Designing a minibinder against an acyl carrier protein

The target is an acyl carrier protein from Microbispora, or possibly one domain of it.

Target sequence: MDVDALVERINDFIGRHAGHAPESIDTDIFEQGYVSSIFSVNILTWVEKTFGLEVLSEDLRIDNFRTVRSIADFIERKQAASATQ

Starting binder: DEELEELIEEVVEEAAEEFEKKVGEEMAKLTRRQRRIHKALARSVARQFVAKGGRKDRKALEKAIDDFLFLGLQ

Co-folded model of the target and the binder:
Amino acid sequence: MDVDALVERINDFIGRHAGHAPESIDTDIFEQGYVSSIFSVNILTWVEKTFGLEVLSEDLRIDNFRTVRSIADFIERKQAASATQ
Amino acid sequence: DEELEELIEEVVEEAAEEFEKKVGEEMAKLTRRQRRIHKALARSVARQFVAKGGRKDRKALEKAIDDFLFLGLQ
């Protein structure tokens, strides 16, 4: 999926939970208190279900989920890895 | 560093217990896998804090982990 399309979907997801989208795709959603830490689990499960991805223990790094950009990049990487396996 | 990892795990477990007391209803809806993931991400926060030059002592780690866990509860 195109990165711009991923960003749009991620912004929609975060915006539905927080009332509006983050100020930019580089905004750290946890450090600003924009969402709670439980939301990191909600993002992860949403990613798994929406994109049919398998999130492994080595993927459990907060850097993958701090920003809209990082979430989009993570999804793209996992989709690319899945396509070659 | 095993000593650092043991300290991180200890602090995360203690902080997670306090977090569950505060948001028990929301935590009760999570599966065991989801609770494990939540703690794994909290441990990752601590590792990142140290990797960026944060202090390795208990008080500094507690603050970094507490900021992740509790800040968004307002």
């Amino acid at each position: 999926m195109d990165v711009d399309a991923l960003v749009e979907r991620i912004n929609d997801f975060i915006g539905r939970h927080a009332g509006h989208a983050p100020e930019s795709i580089d905004t750290d959603i946890f450090e600003q208190g924009y969402v709670s830490s439980i939301f990191s689990v909600n993002i992860l499960t949403w990613v798994e279900k929406t994109f049919g991805l398998e999130v492994l223990s080595e993927d459990l790094r907060i850097d993958n989920f701090r920003t809209v950009r990082s979430i989009a990049d993570f999804i793209e990487r996992k989709q690319a890895a899945s396509a070659t396996q | 560093d095993e000593e650092l990892e043991e300290l991180i795990e200890e602090v995360v477990e203690e902080a997670a217990e306090e977090f569950e007391k505060k948001v028990g209803e929301e935590m009760a809806k999570l599966t065991r896998r989801q609770r494990r993931i939540h703690k794994a991400l909290a441990r990752s926060v601590a590792r990142q804090f140290v990797a960026k030059g944060g202090r390795k002592d208990r008080k500094a780690l507690e603050k970094a982990i507490d900021d992740f866990l509790f800040l968004g509860l307002q």

All structures and outcomes here are computed rather than measured, and each effect reflects how a model rates the predicted interface.

Each round alters the parent sequence, the best binder so far. In the first, L69 on helix 4 hydrogen-bonds through the backbone to target S37, and loop residue L71 rests on target E31 and G33. What does L69->T + L71->D do?

The modelled interaction gets weaker, and the pair is dropped. T69 keeps the backbone bond, but D71 only grazes the target. Losing hydrophobic contact and putting a negative charge near target E31 may both contribute.

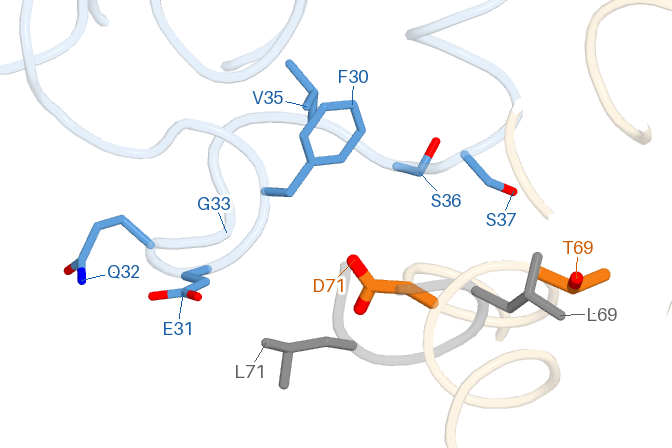
L69->T + L71->D near target F30, E31 and S37, with old side chains gray, new ones orange and target residues blue. In every panel, a dashed line is a polar contact in that particular model; the text follows the consensus of the predictions, so the two can differ.

On binder helix 3, I37 lies against target L44 and L60, while S44 touches target R61 and I62 and hydrogen-bonds to the latter's backbone. How does I37->Y + S44->I fare?

It is predicted to bind far worse, and no reliable bound structure emerges. Both side chains grow, so crowding is plausible, and isoleucine lacks serine's hydrogen-bonding hydroxyl.

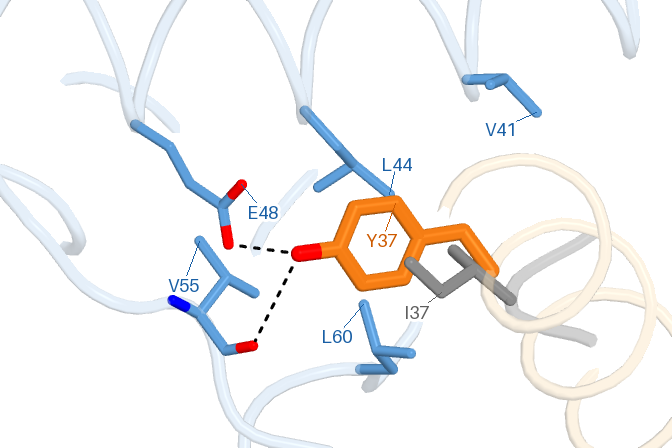
I37->Y beside target V41, L44 and L60.

Also on helix 3, binder R33 forms a salt bridge with target E48, and V45 touches target I62. What follows from R33->L + V45->W?

The variant comes out behind in the prediction. L33 loses the salt bridge. W45 reaches target F30, I62 and R66, but binder F68 loses its contact with F30, so the large ring may displace useful packing.

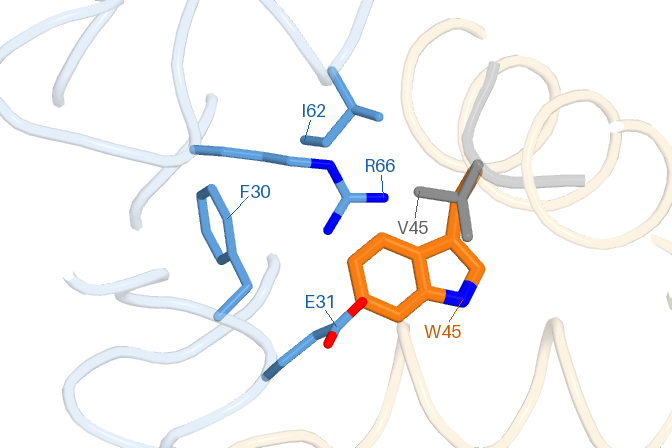
V45->W beside target F30, I62 and R66.

Binder Q34 lies on target V41 and T45, L41 sits among target S40, L60, R61, I62 and F65, and L71 meets target E31 and G33. What is the effect of Q34->L + L41->F + L71->A?

The modelled interaction gets much weaker. With no dependable placement of the binder, contacts cannot show which substitution is responsible, and the parent sequence stays.

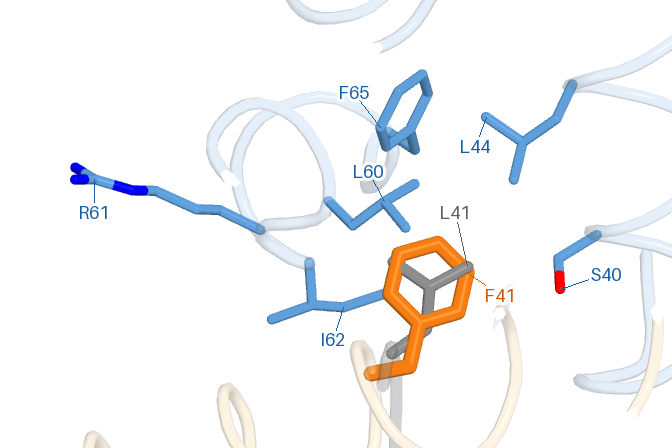
L41->F among target S40, L60, I62 and F65.

E26, on binder helix 2, touches target I38. Binder S44 bonds to the backbone of target I62, and L69 bonds to target S37. How does E26->D + S44->Q + L69->M compare?

This set is predicted to be harmful. Both hydrogen bonds survive, but the shorter D26 leaves target I38, and binder I37 and A40 lose target L60. The longer Q44 may nudge helix 3 off its hydrophobic seat.

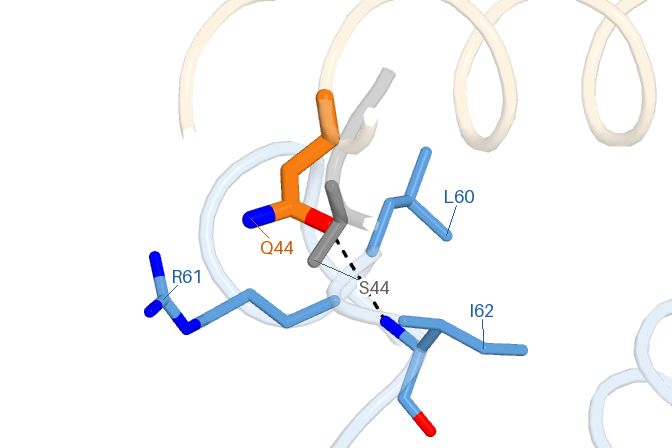
S44->Q beside target L60, R61 and I62.

Binder H38 hydrogen-bonds to target S37 and touches target I38 and V41. Q34 contacts target V41 and T45, and L73, in the tail, grazes target S36. What comes of Q34->D + H38->I + L73->H?

The prediction is about unchanged, so the parent sequence is retained. D34 keeps target V41, I38 lies on target I38 and V41, and H73 remains peripheral. Hydrophobic contact may compensate for the lost histidine bond.

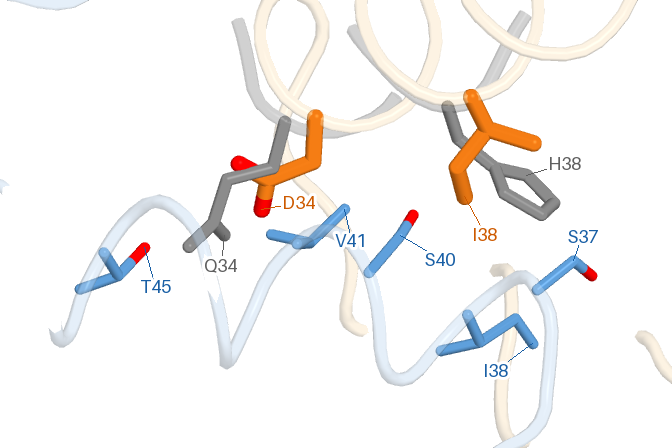
H38->I + Q34->D near target S37, I38, V41 and T45.

Binder L41 nestles by target L60, I62 and F65, L69 bonds to target S37, and G72 skims target G33, V35 and S36. What does L41->F + L69->T + G72->L produce?

The design falls far behind in the prediction and has no trustworthy bound arrangement. Replacing glycine could restrict the tail's backbone, but the individual effects cannot be separated.

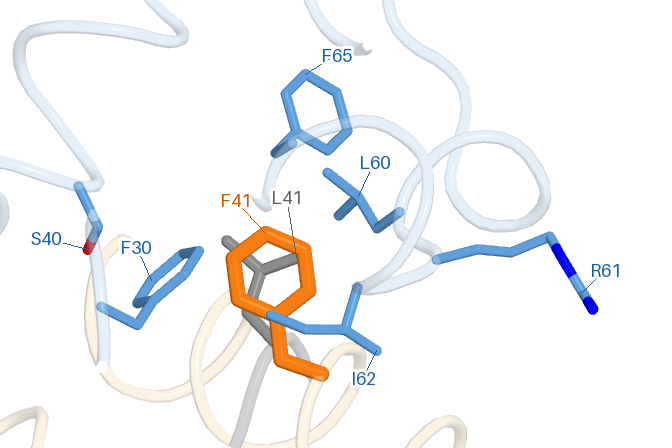
L41->F near target F30, L60, I62 and F65.

Neither E9 on binder helix 1 nor L30 in the loop before helix 3 touches the target consistently, while L41 contacts target S40, L60, R61, I62 and F65. How does E9->A + L30->Y + L41->F turn out?

It is predicted to bind better and becomes the parent sequence. A9 stays off the interface, Y30 lies on target I38 and hydrogen-bonds to target N42, and F41 keeps leucine's partners. Tyrosine's added reach and a fuller hydrophobic pocket are both plausible reasons. F41 also appeared in two large losses, so its effect seems to depend on the accompanying substitutions.

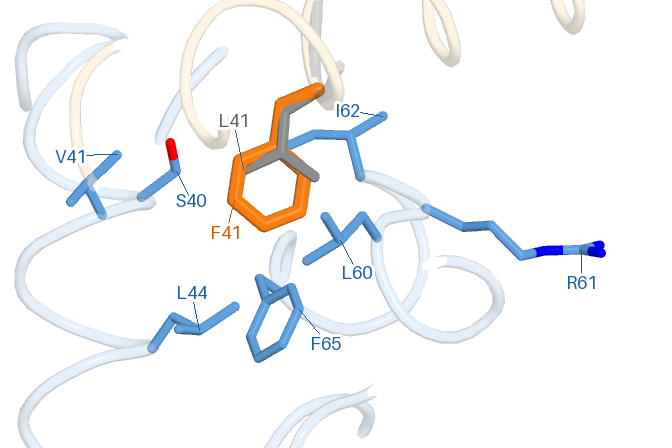
L41->F surrounded by target S40, L44, L60, I62 and F65.

Binder L69 still makes its backbone bond to target S37, and G72 lies lightly against target G33, V35 and S36. What happens with L69->K + G72->I?

The modelled interaction weakens sharply. K69 preserves the bond, but I72 only brushes target S36, binder L71 leaves target E31, and Y30 loses its bond to target N42. A branched residue in place of glycine may reshape the tail.

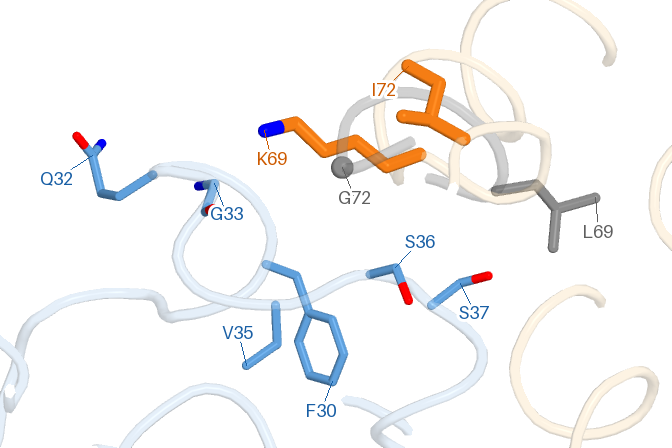
L69->K + G72->I near target G33, V35, S36 and S37.

Binder A40 touches target L60, F68 on helix 4 covers target F30, S37 and I62, and L71 contacts target E31 and G33. What is the result of A40->L + F68->A + L71->I?

The set is predicted to be very harmful. L40 keeps target L60 and I71 meets target F30 and E31, but A68 hardly reaches the surface, and binder S44 loses its hydrogen bond. Removing the ring probably leaves a hydrophobic gap.

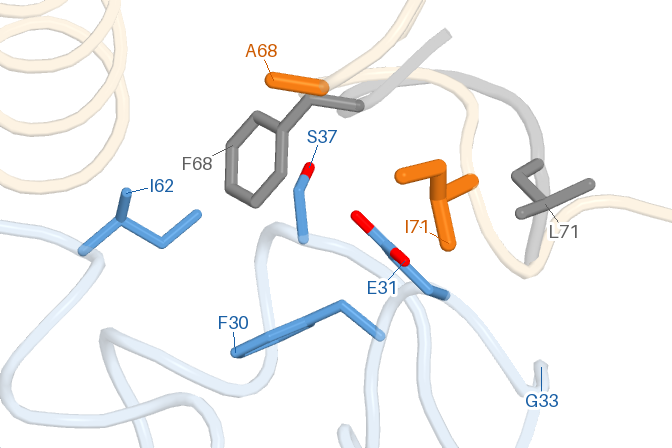
F68->A + L71->I near target F30, E31, S37 and I62.

Binder S44 sits against target R61 and bonds to the backbone of target I62, while L69 bonds to target S37. Where does S44->R + L69->N land?

It lands far behind in the prediction, without a convincing complex. Arginine may be too long for serine's place, and it brings positive charge toward target R61. Every variant replacing S44 has lost, though always with other changes.

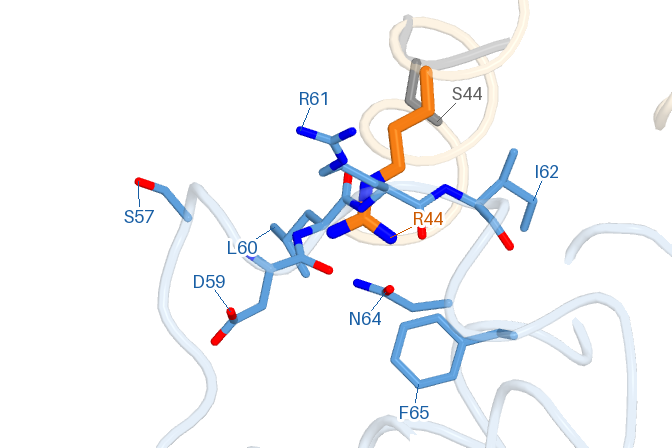
S44->R laid onto the parent sequence's pose, near target L60, R61 and I62.

Binder R33 pairs with target E48, and V45 rests on target I62. What does R33->F + V45->L bring?

Predicted binding is worse. F33 finds no lasting partner, and L45 only skims target I62 and R66. As in the earlier round at these positions, losing the salt bridge and enlarging valine could each be costly.

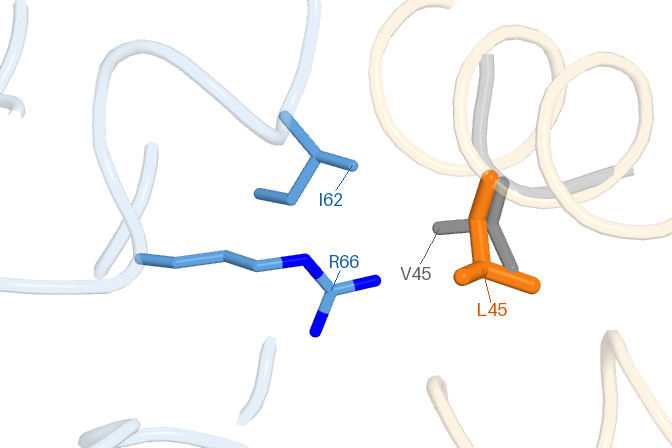
V45->L beside target I62 and R66.

Binder I37 touches target V41, L44 and L60, Q48 at the far end of the helix 3 interface hydrogen-bonds to target D63 and R66, and L71 meets target E31 and G33. How does I37->L + Q48->R + L71->D perform?

The modelled interaction gets much weaker. L37 retains only target L60, and D71 loses hold of the target. R48 forms a salt bridge with target D63 but approaches the positive R66. Lost packing and repulsion may together outweigh the new bridge.

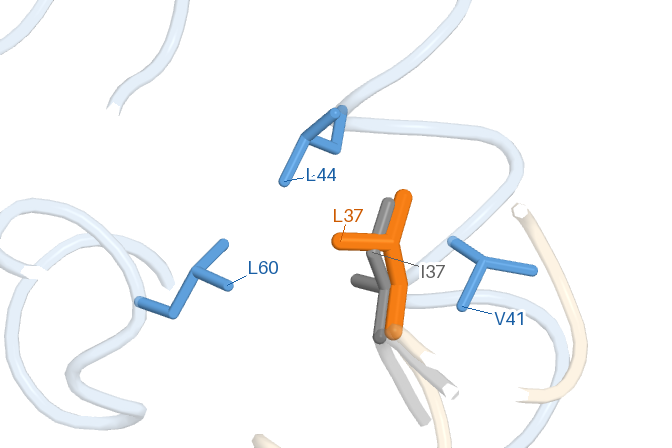
I37->L beside target V41, L44 and L60.

F19, on binder helix 1, lies against target I38, and Q48 bonds to target D63 and R66. What is the effect of F19->S + Q48->R?

The pair is predicted to be harmful. S19 no longer reaches target I38, and R48 again sits between an attractive D63 and a repulsive R66. A neutral amide, which both donates and accepts hydrogen bonds, probably suits these mixed charges better, although the missing ring could also explain the loss.

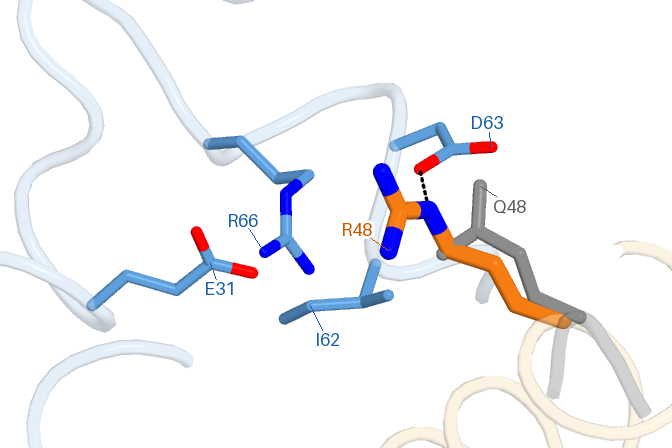
Q48->R beside target D63 and R66.

Binder R33 bridges to target E48, F41 occupies the pocket by target L60, I62 and F65, and L69 bonds to target S37. What happens with R33->K + F41->Y + L69->M?

The variant is predicted to bind far worse. M69 keeps its bond, but K33 scarcely reaches target E48. Y41 adds target L44, while binder Y30 and S44 lose their hydrogen bonds. The extra hydroxyl may fit poorly in a largely nonpolar pocket, and lysine may be too short for the bridge.

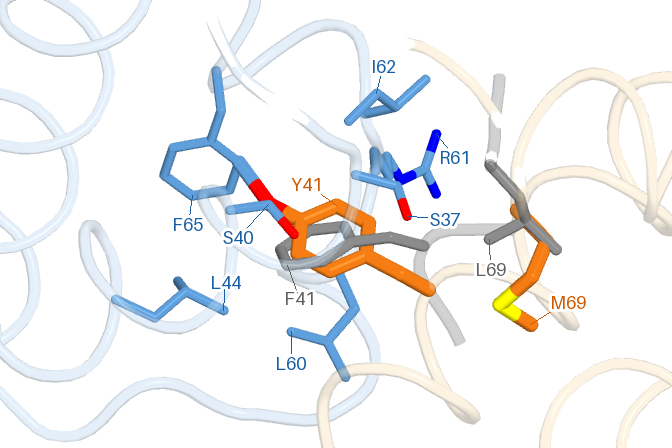
F41->Y + L69->M near target S37, L44, L60, I62 and F65.

Binder Q48 bonds to target D63 and R66, whereas D57 in a loop and K59 on helix 4 have no regular target partners. How does Q48->N + D57->T + K59->E fare?

It is predicted to be harmless but no real gain, so it is not carried forward. N48 bonds only to target D63, and T57 and E59 stay off the interface. A shorter neutral amide appears adequate here.

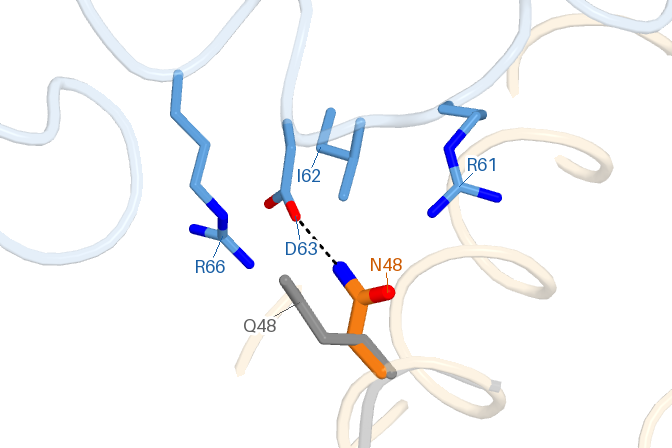
Q48->N beside target D63 and R66.

Binder F41 contacts target S40, L60, R61, I62 and F65, and L71 lies on target E31 and G33. What follows from F41->R + L71->F?

The prediction drops steeply and offers no reliable bound structure. Burying a charge among hydrophobic residues and beside target R61 is a likely cause, though F71 may contribute.

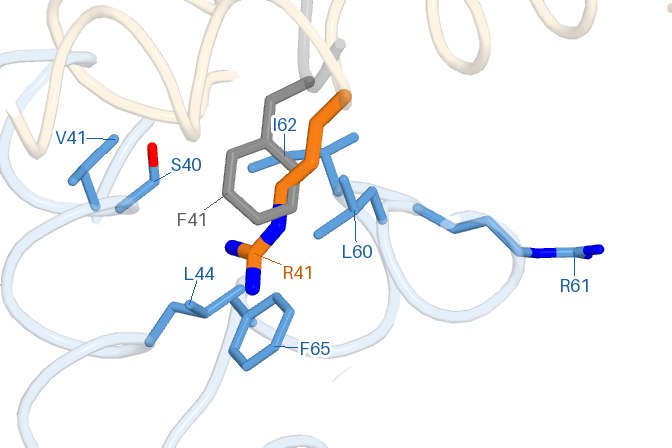
F41->R laid onto the parent sequence's pose, among target L60, R61, I62 and F65.

Binder I37 touches target V41, L44 and L60, and F68 covers target F30, S37 and I62. What does I37->A + F68->W do?

The modelled interaction gets stronger, and both substitutions are kept. A37 only grazes its old partners, while W68 keeps those of phenylalanine. Binder Y30 gains target V41 and gives up its bond to target N42. The broader ring may cover its patch more fully, and alanine may let helix 3 settle, but neither was tried alone.

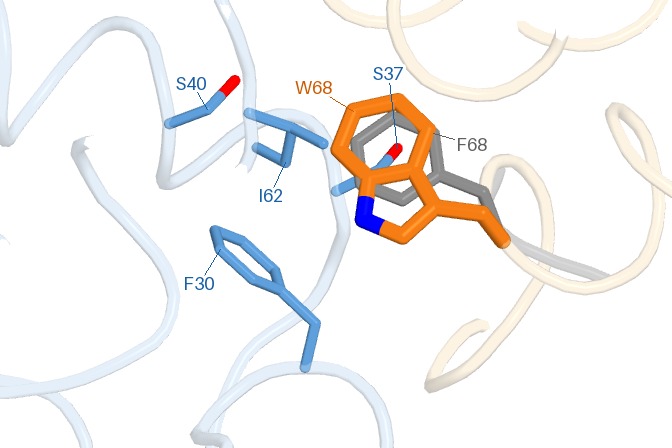
F68->W beside target F30, S37, S40 and I62.

The best design overall carries E9->A + L30->Y + I37->A + L41->F + F68->W. It has a confidently modelled interface and is predicted to bind far better than the starting binder.

Final binder: DEELEELIAEVVEEAAEEFEKKVGEEMAKYTRRQRRAHKAFARSVARQFVAKGGRKDRKALEKAIDDWLFLGLQ

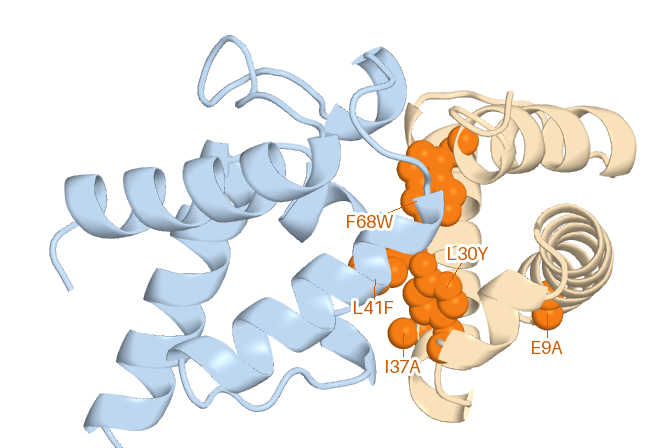
The final complex, with the target pale blue, the binder pale orange and side chains that differ from the start as orange spheres.

For this target, the predictions favor a hydrophobic center with aromatic side chains: binder F41 against target L60, I62 and F65, and W68 against target F30 and I62. Binder F19 and Y30 cover target I38. Compact residues suit the neighboring binder positions, with alanine at 37 and 40, valine at 45, and serine at 44 to bond with the backbone of target I62.

Around the edge, they favor arginine at binder position 33 for target E48 and a neutral amide at 48 for target D63. Binder Q34 and H38 bond to target T45 and S37, but appear replaceable. The tail fares best with L69, L71 and G72 intact, although the contacts do not explain the preference at 69, whose backbone bond survives several substitutions.

The predictions argue against charge or a hydroxyl at binder position 41, extra bulk at 44 or 45, a small residue at 68, positive charge near target R66 and negative charge at binder position 71. Since every round combines substitutions, these preferences remain inferences.